# Point mutations in a minibinder against a Panacea domain protein

The target is a bacterial antitoxin SocA-like Panacea domain-containing protein.

Target sequence: MAYDARSVANELVRIAGAKGRTLTNMQLQKLVYIAHGYSLAILQKPLIKQIVEAWRYGPVVPDLYHALRQYGNGVVNSPINILPAEELSETDKALLASVESAYGRFTGPQLSTMTHREGTPWREVYRPNAFFNNDVIPDSLIKEHYVRLLNERAGIVPA

Starting binder sequence: MTREERIVLRGIIRLTREIRRRGRISPELLREIVRVMRLAPSIRITSPELYRAVRRFLLLLISP

Co-folded model of the target and the binder:
């Protein structure tokens, strides 16, 4: 079952908060995208129901971007209101907890760099000379990339 | 040990061994990962140490 990206963002804030950590607007934007990629690769299903677009500085989920605008560069310290409320499965919560653990330690700018450099789905789609910079990044490209990352890391899984 | 716990335990052992041996994750191994991940919540309370092993495995897979 795919969720509203705002529900996924809320769960990431809850997970971080349980550890005494905060997440910024930019961290949340990138963590939701990264989690969607690992859901496609590991769980073989989309995590979010919204589209991802290739903007000038990386992949963006526009609906989430607009919901978080009020925080600017700051910490997201309260849940985004969503009606109706969604309950994420325990499997999806576990994936999000692992994504927060692996990636939540990076700054928003570091996460942005990871998601918009050469060899990323964003780079495949982004047209630097286009008048509008908001083309859709298909889930198939995102999945291919995150499967490739899993395979690159396969040799470091310990006994 | 319950049936679910047995499947998860054997799955984690196989996954760790085969991914390490092969140096890659085939479609077959991806299907095993999905099965383990979907069953893991059902054993969280009864086998918290096995659940932690699943979480550790997932974290290692995705850590940059």
């Amino acid at each position: 079952m795919a969720y509203d990206a705002r529900s996924v963002a809320n769960e990431l804030v809850r997970i971080a908060g349980a550890k005494g950590r905060t997440l910024t607007n930019m961290q949340l934007q990138k963590l939701v995208y990264i989690a969607h990629g690992y859901s496609l690769a590991i769980l073989q299903k989309p995590l979010i129901k919204q589209i991802v677009e290739a903007w000038r500085y990386g992949p963006v989920v526009p609906d989430l971007y607009h919901a978080l605008r009020q925080y600017g560069n700051g910490v997201v310290n309260s849940p985004i209101n969503i009606l109706p409320a969604e309950e994420l499965s325990e499997t999806d919560k576990a994936l999000l907890a692992s994504v927060e653990s692996a990636y939540g330690r990076f700054t928003g700018p570091q996460l942005s760099t990871m998601t918009h450099r050469e060899g990323t789905p964003w780079r495949e789609v982004y047209r630097p000379n286009a008048f509008f910079n908001n083309d859709v990044i298909p889930d198939s490209l995102i999945k291919e990339h995150y499967v490739r990352l899993l395979n690159e890391r396969a040799g470091i899984v310990p006994a | 040990m319950t049936r679910e716990e047995r499947i998860v335990l054997r799955g984690i052992i196989r996954l760790t061994r085969e991914i390490r041996r092969r140096g890659r994750i085939s479609p077959e191994l991806l299907r095993e990962i999905v099965r383990v991940m979907r069953l893991a919540p059902s054993i969280r309370i009864t086998s918290p140490e096995l659940y932690r092993a699943v979480r550790r495995f997932l974290l290692l897979l995705i850590s940059p």

All structures here are computed, as is every judgment of whether a mutation strengthens, weakens or preserves binding; nothing is measured.

## 1. L61D

The starting design serves as the first reference. Its L61, in helix 3, rests against target L150, and the mutation replaces it with aspartate. For the L61D mutant, the predicted strength of binding shrinks sharply.

No reliable bound arrangement emerges, so the new contacts are unknown. A likely cause is the cost of stripping water from a charged group beside a hydrophobic target side chain. L61 stays.

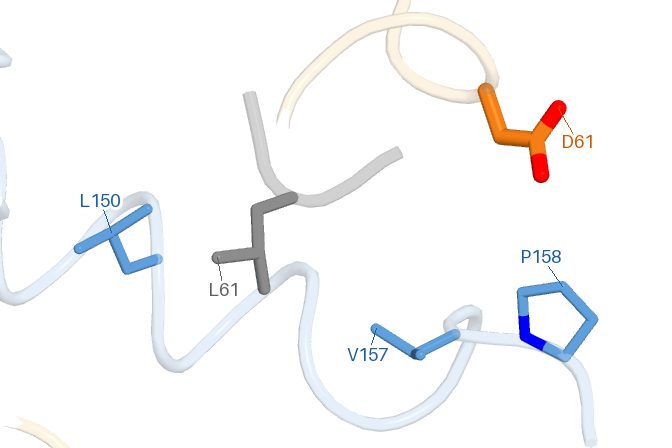
L61D overlaid on the reference pose near target L150, V157 and P158, with the old side chain in gray, the new one in orange and target residues in blue. Dashes in these pictures mark polar contacts in a single prediction; the text counts only contacts that most of the models share.

## 2. R20K

Binder R20, in helix 1, lies against A159 at the end of the target chain. Changing it to lysine yields a binder predicted to be about equivalent to the reference.

K20 keeps the positive charge but makes no lasting contact with the target, which suggests that the contact with A159 is worth little. The mutation is not carried forward.

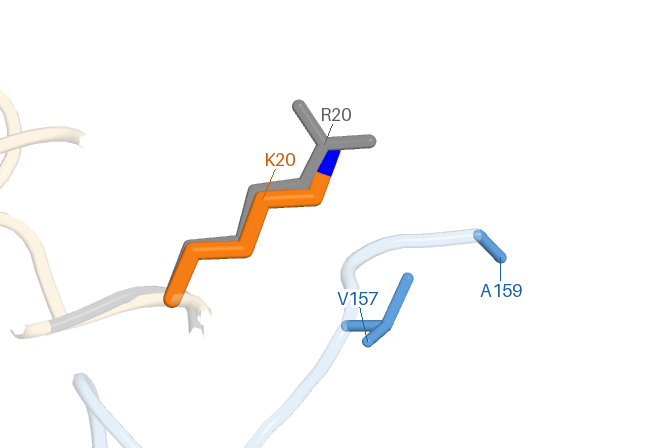
R20K with target V157 and A159.

## 3. I19G

Binder I19, also in helix 1, packs against target A154 and V157, and glycine removes its side chain. Modelled engagement of the target by the I19G mutant wanes greatly.

G19 has no stable partner, and the binder shifts. Binder R20 loses target A159, while binder I25 loses both its packing against target L150 and its backbone hydrogen bond to N151. New contacts from binder L30 to target L150 and N151, and from binder M37 to target I42, do not compensate. The isoleucine probably holds this edge in place, though glycine may also destabilize the helix. I19 stays.

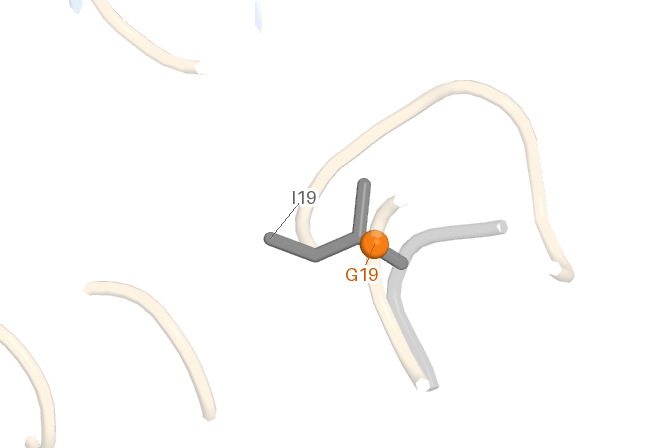
I19G, with the reference binder overlaid on the mutant's pose.

## 4. L30M

Binder L30, in helix 2, only grazes target A41, Q44 and L150. Introduced into the binder, L30M gives a predicted affinity that is essentially conserved.

The longer methionine settles against target L150. Elsewhere, binder M37 gains packing with target T91, and binder S63 loses its backbone hydrogen bond to target R153. These gains and losses may offset one another. The reference is unchanged.

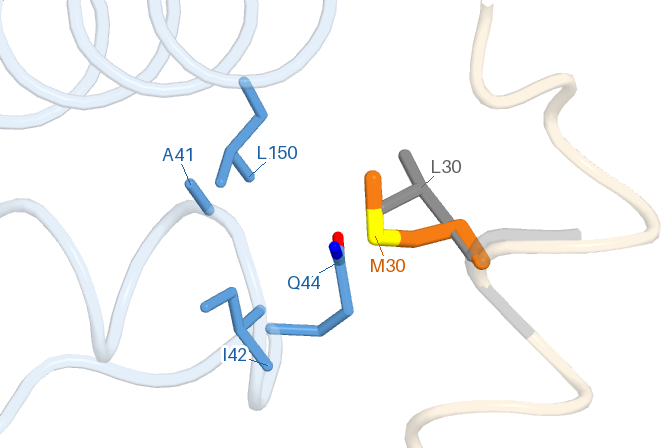
L30M with target A41, I42, Q44 and L150.

## 5. I62G

Binder I62, at the end of helix 3, nestles among target Y38, S98, V99 and A102 and makes backbone hydrogen bonds with Y38, Y103 and R153. Computed binding affinity following I62G turns out far lower.

The mutant cannot be placed on the target with confidence. Glycine can still form backbone hydrogen bonds in principle, so the likely losses are the hydrophobic filling of this pocket and the rigidity that lines those bonds up. I62 is retained.

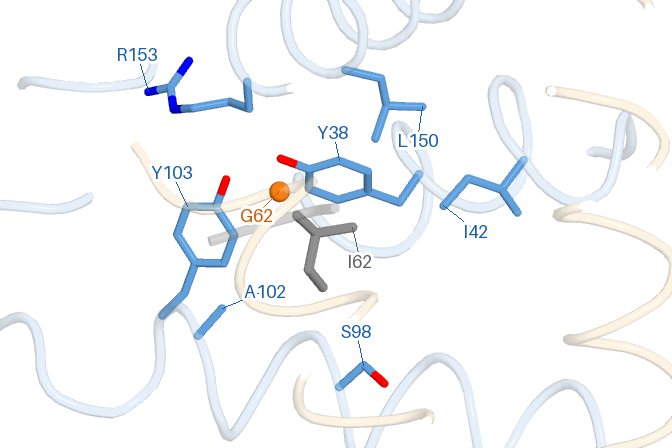
I62G with target Y38, I42, S98, A102, Y103, L150 and R153.

## 6. G23T

Binder G23 sits in the loop after helix 1, brushing target N151 and A154. For the G23T mutant, the expected strength of binding shrinks.

T23 keeps only a faint contact with target A154, and binder L61 gains packing against target I42. These contacts do not explain the decline. One possibility is that the loop needs a backbone shape that glycine adopts more easily than a β-branched residue. G23 stays.

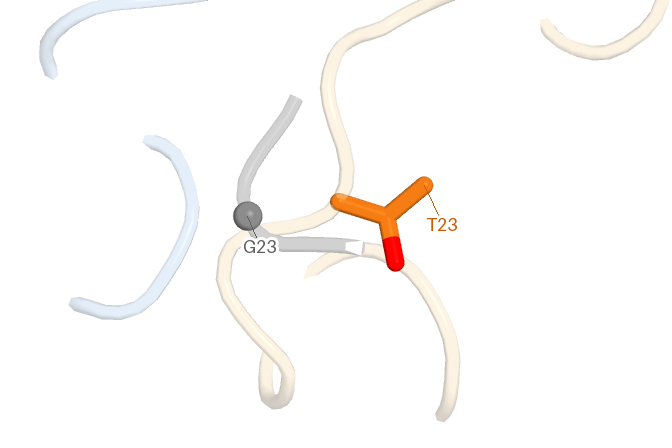
G23T in close-up.

## 7. F57L

Binder F57 belongs to helix 3 but has no persistent contact with the target. F57L yields a binder that is computed to be on a par with the reference.

L57 does not engage the target either, and binder M37 loses its backbone hydrogen bond to target T91 at no evident cost. The aromatic ring seems dispensable when another hydrophobic side chain replaces it. The mutation is not adopted.

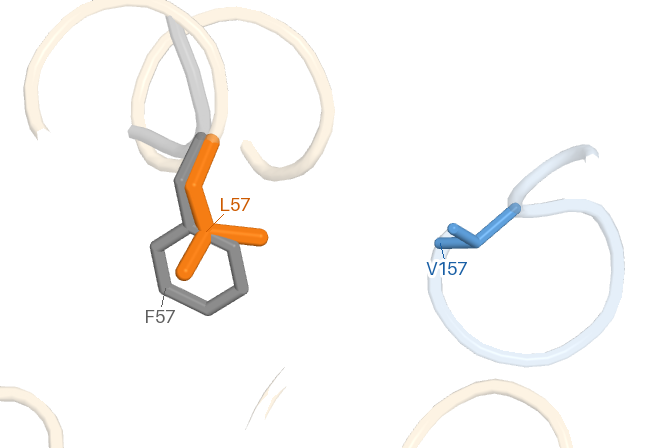
F57L with target V157.

## 8. L61A

This mutation trims binder L61, the helix 3 partner of target L150, to alanine. Predicted engagement of the target by the L61A mutant wanes.

A61 only skims target L150 and R153. The loss is milder than with aspartate, and the two mutants suggest a common reading: shortening the side chain gives up useful hydrophobic packing, and a negative charge adds a further penalty. The reference keeps L61.

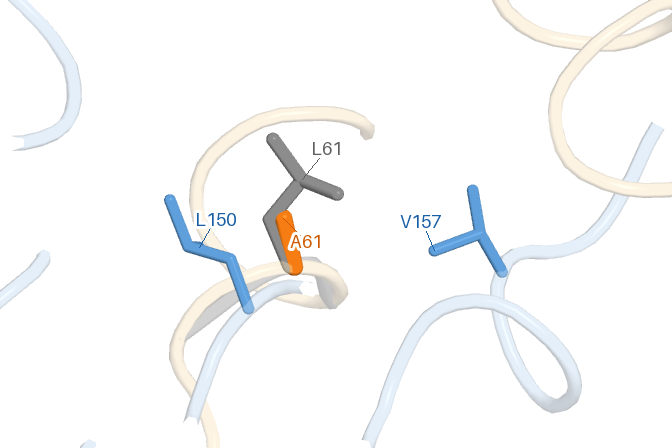
L61A with target L150 and V157.

## 9. I62W

Tryptophan now replaces binder I62, which occupies the pocket lined by target Y38, S98, V99 and A102. Introduced into the binder, I62W gives a modelled affinity that is severely compromised.

There is no dependable pose from which to read contacts. Since glycine and tryptophan both fare badly, the pocket appears to select for size and shape, with the indole ring probably too bulky to fit. I62 stays.

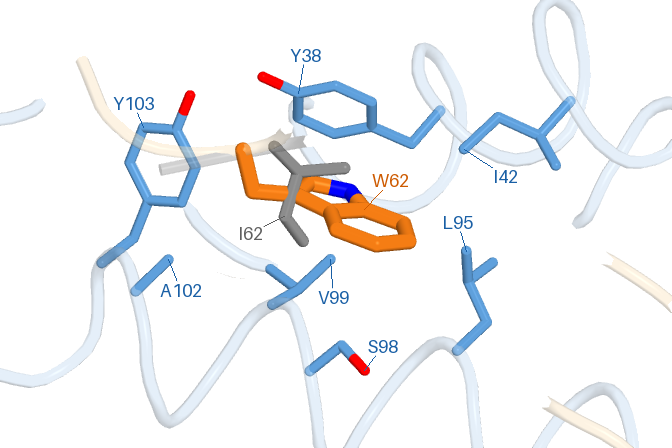
I62W with target Y38, I42, L95, S98, V99, A102 and Y103.

## 10. M37Y

Binder M37, in helix 2, lies against target L43 and makes a backbone hydrogen bond to T91. Predicted binding affinity following M37Y turns out much lower.

Y37 contacts target I42, L43 and T91 and hydrogen bonds to the backbone of L95. Binder R38 gains a hydrogen bond to the backbone of target L43, while binder V34 loses its packing against that residue. The added contacts do not account for so large a drop. Perhaps the rigid ring and its hydroxyl are hard to bury where flexible methionine fits easily. M37 is retained.

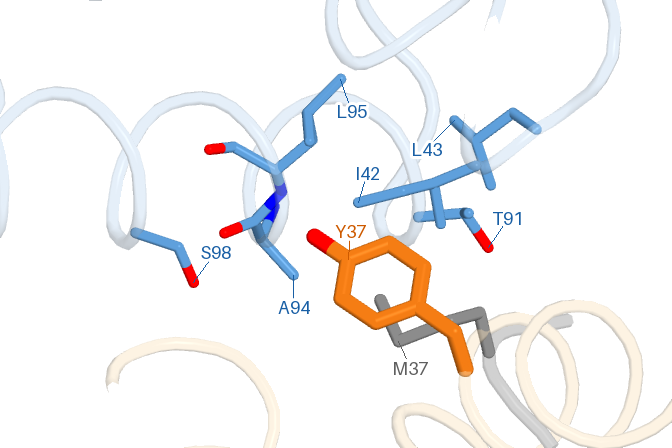
M37Y with target I42, L43, T91, A94, L95 and S98.

## 11. R20G

Glycine removes the side chain with which binder R20 touches target A159. For the R20G mutant, the computed strength of binding persists.

G20 makes only glancing contact with target V157 and A159. The same substitution is very costly at binder position 19, which suggests that the isoleucine side chain matters there and that helix 1 can otherwise tolerate a glycine in this region. The reference stands.

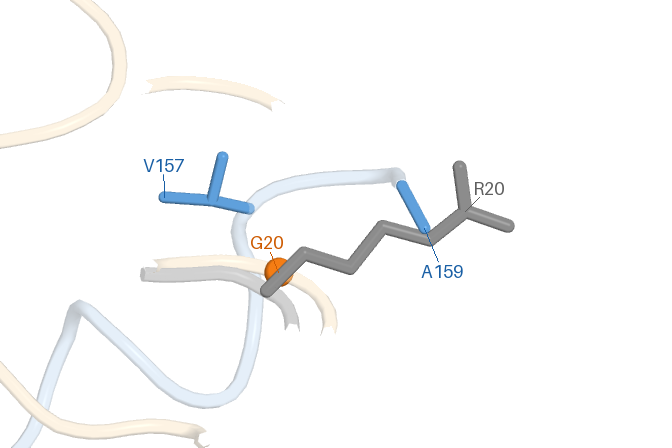
R20G with target V157 and A159.

## 12. L59V

Binder L59, in helix 3, rests on S101 and A102 of a target helix. L59V yields a binder predicted to hold the target more tightly.

V59 keeps those partners and adds target S98. Binder L30 now packs against target I42, and binder R44 forms a salt bridge with target E90. Binder M37 trades its backbone hydrogen bond to target T91 for packing, while binder L58 loses contact with target L95 and S98. The shorter valine may let the helices sit closer over these small target side chains, though the benefit could lie in the more distant adjustments. The L59V mutant becomes the reference.

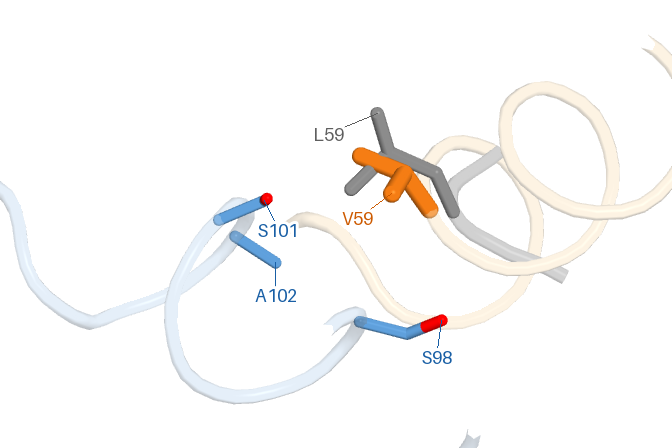
L59V with target S98, S101 and A102.

## 13. E49R

In the new reference, binder E49 lies in helix 3 without a regular target partner, and arginine reverses its charge. Modelled engagement of the target by the E49R mutant remains about the same.

R49 finds no partner either, so charge at this position probably has little bearing on the interface. The mutation is left out.

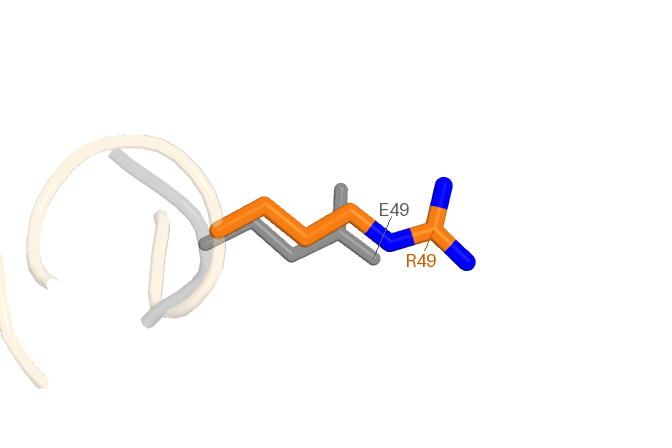
E49R in close-up.

## 14. R20K with V59 present

In the reference carrying V59, binder R20 lies against target P158 as well as A159. Introduced into this background, R20K gives an expected affinity that is conserved.

K20 just brushes target A154, V157 and A159. As in the starting design, arginine's packing against the target's tail appears to add little. The reference keeps R20.

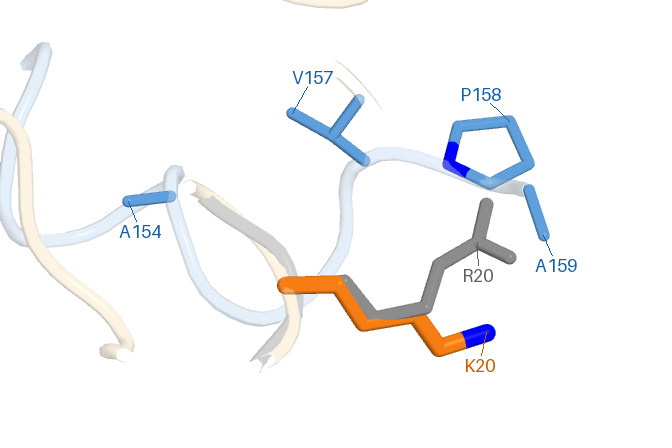
R20K with target A154, V157, P158 and A159.

## 15. R38E

Binder R38, in helix 2, makes marginal contact with target T91, and glutamate reverses its charge. Computed binding affinity following R38E turns out about unchanged.

E38 touches target T91 just as lightly. In this pose the side chain is probably exposed enough for water to accommodate either charge. The mutation is not carried forward.

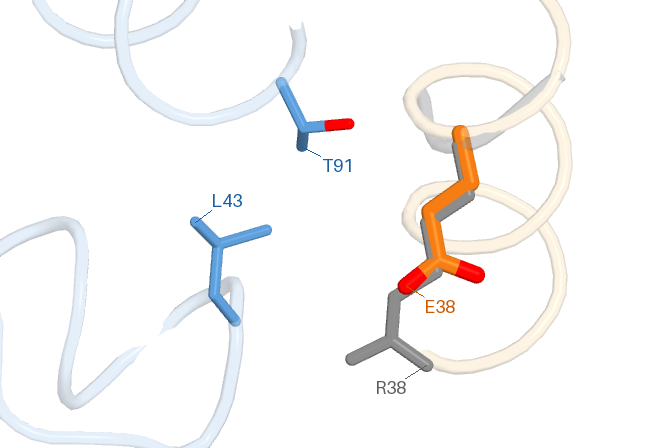
R38E with target L43 and T91.

## 16. R20S

A small, neutral serine replaces binder R20 and its long reach to target P158 and A159. For the R20S mutant, the predicted strength of binding holds steady.

S20 still meets target A159 but no longer packs against P158. With lysine, glycine and serine all tolerated, neither length nor positive charge seems necessary here. The reference is unchanged.

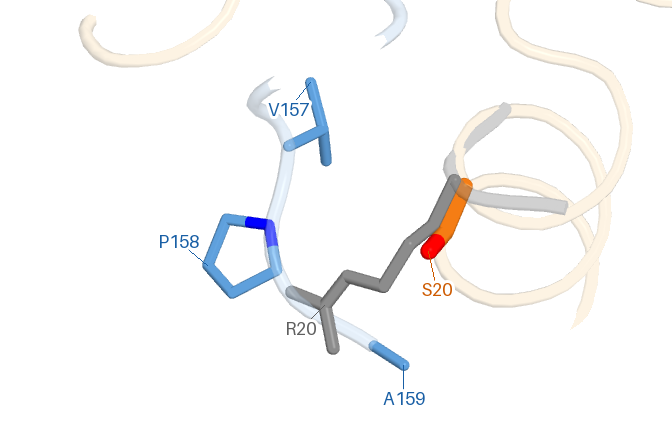
R20S with target V157, P158 and A159.

## 17. P41L

Binder P41, in helix 2, sits against target E90. Applied to the reference, P41L yields a tighter predicted binder of the target.

L41 packs against target K45 and T91, and the binder shifts. Binder V34 gains target I42 and Q44, and binder M37 also gains I42. At the other edge, binder I19, R20 and I25 lose their packing with target A154, A159 and L150, respectively. Leucine may cover the nonpolar parts of the lysine and threonine well, and replacing proline restores a backbone NH that could steady the helix. This mutant cannot separate the two effects. P41L is kept.

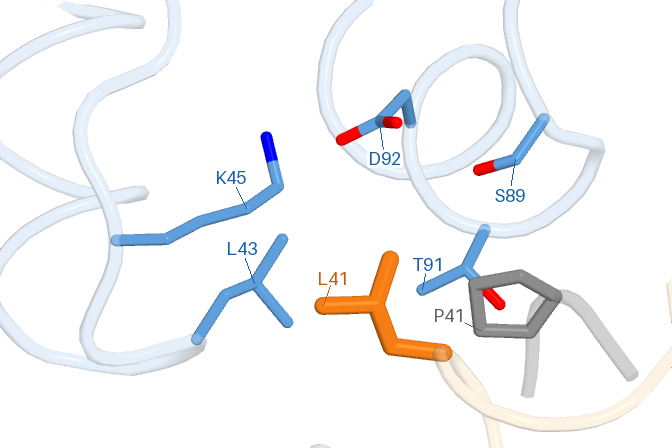
P41L with target L43, K45, S89, T91 and D92, with the earlier binder overlaid on the mutant's pose.

## The resulting design and what the predictions favor

The best design overall carries L59V and P41L, and it is predicted to bind far better than the starting design, with a confidently modelled interface.

Final binder sequence: MTREERIVLRGIIRLTREIRRRGRISPELLREIVRVMRLALSIRITSPELYRAVRRFLVLLISP

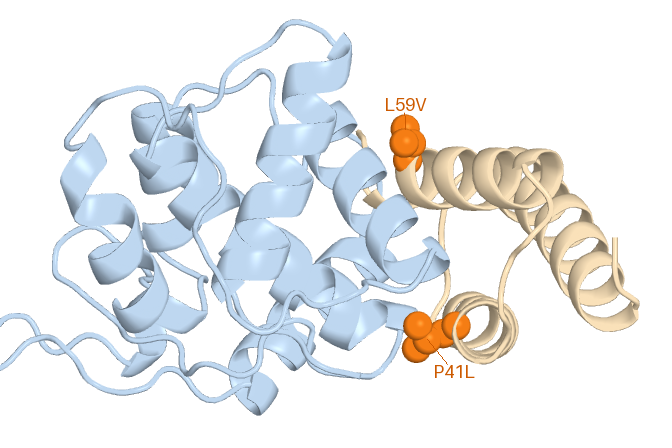
The final complex, with the target in pale blue, the binder in pale orange and the side chains of L59V and P41L as orange spheres.

The predictions favor a largely hydrophobic interface with closely sized side chains. In binder helix 3, isoleucine at 62 fills the pocket formed by target Y38, S98, V99, A102 and Y103. Position 61 favors leucine, which ends up against target I42, and position 59 favors a compact valine beside target S98. Binder L58 covers target I42, A94 and L95, although no mutant tests it. Binder L60 and S63 add backbone hydrogen bonds to target R153.

In binder helix 2, the predictions favor flexible methionine at 37 against target I42 and L43, and leucine over proline at 41 against target K45 and T91. Binder L30 and V34 extend this surface. In the starting pose, binder I19 and the loop glycine at 23 are also preferred, though neither is retested after the shift. Positions 20, 30, 38, 49 and 57 accept the substitutions tried without predicted gain.

The predictions argue against a charged or shortened side chain at 61, an emptied or overfilled pocket at 62, tyrosine at 37, glycine at 19 and threonine at 23. Extra contacts alone do not raise predicted affinity for this target; how well each side chain fits appears to matter more.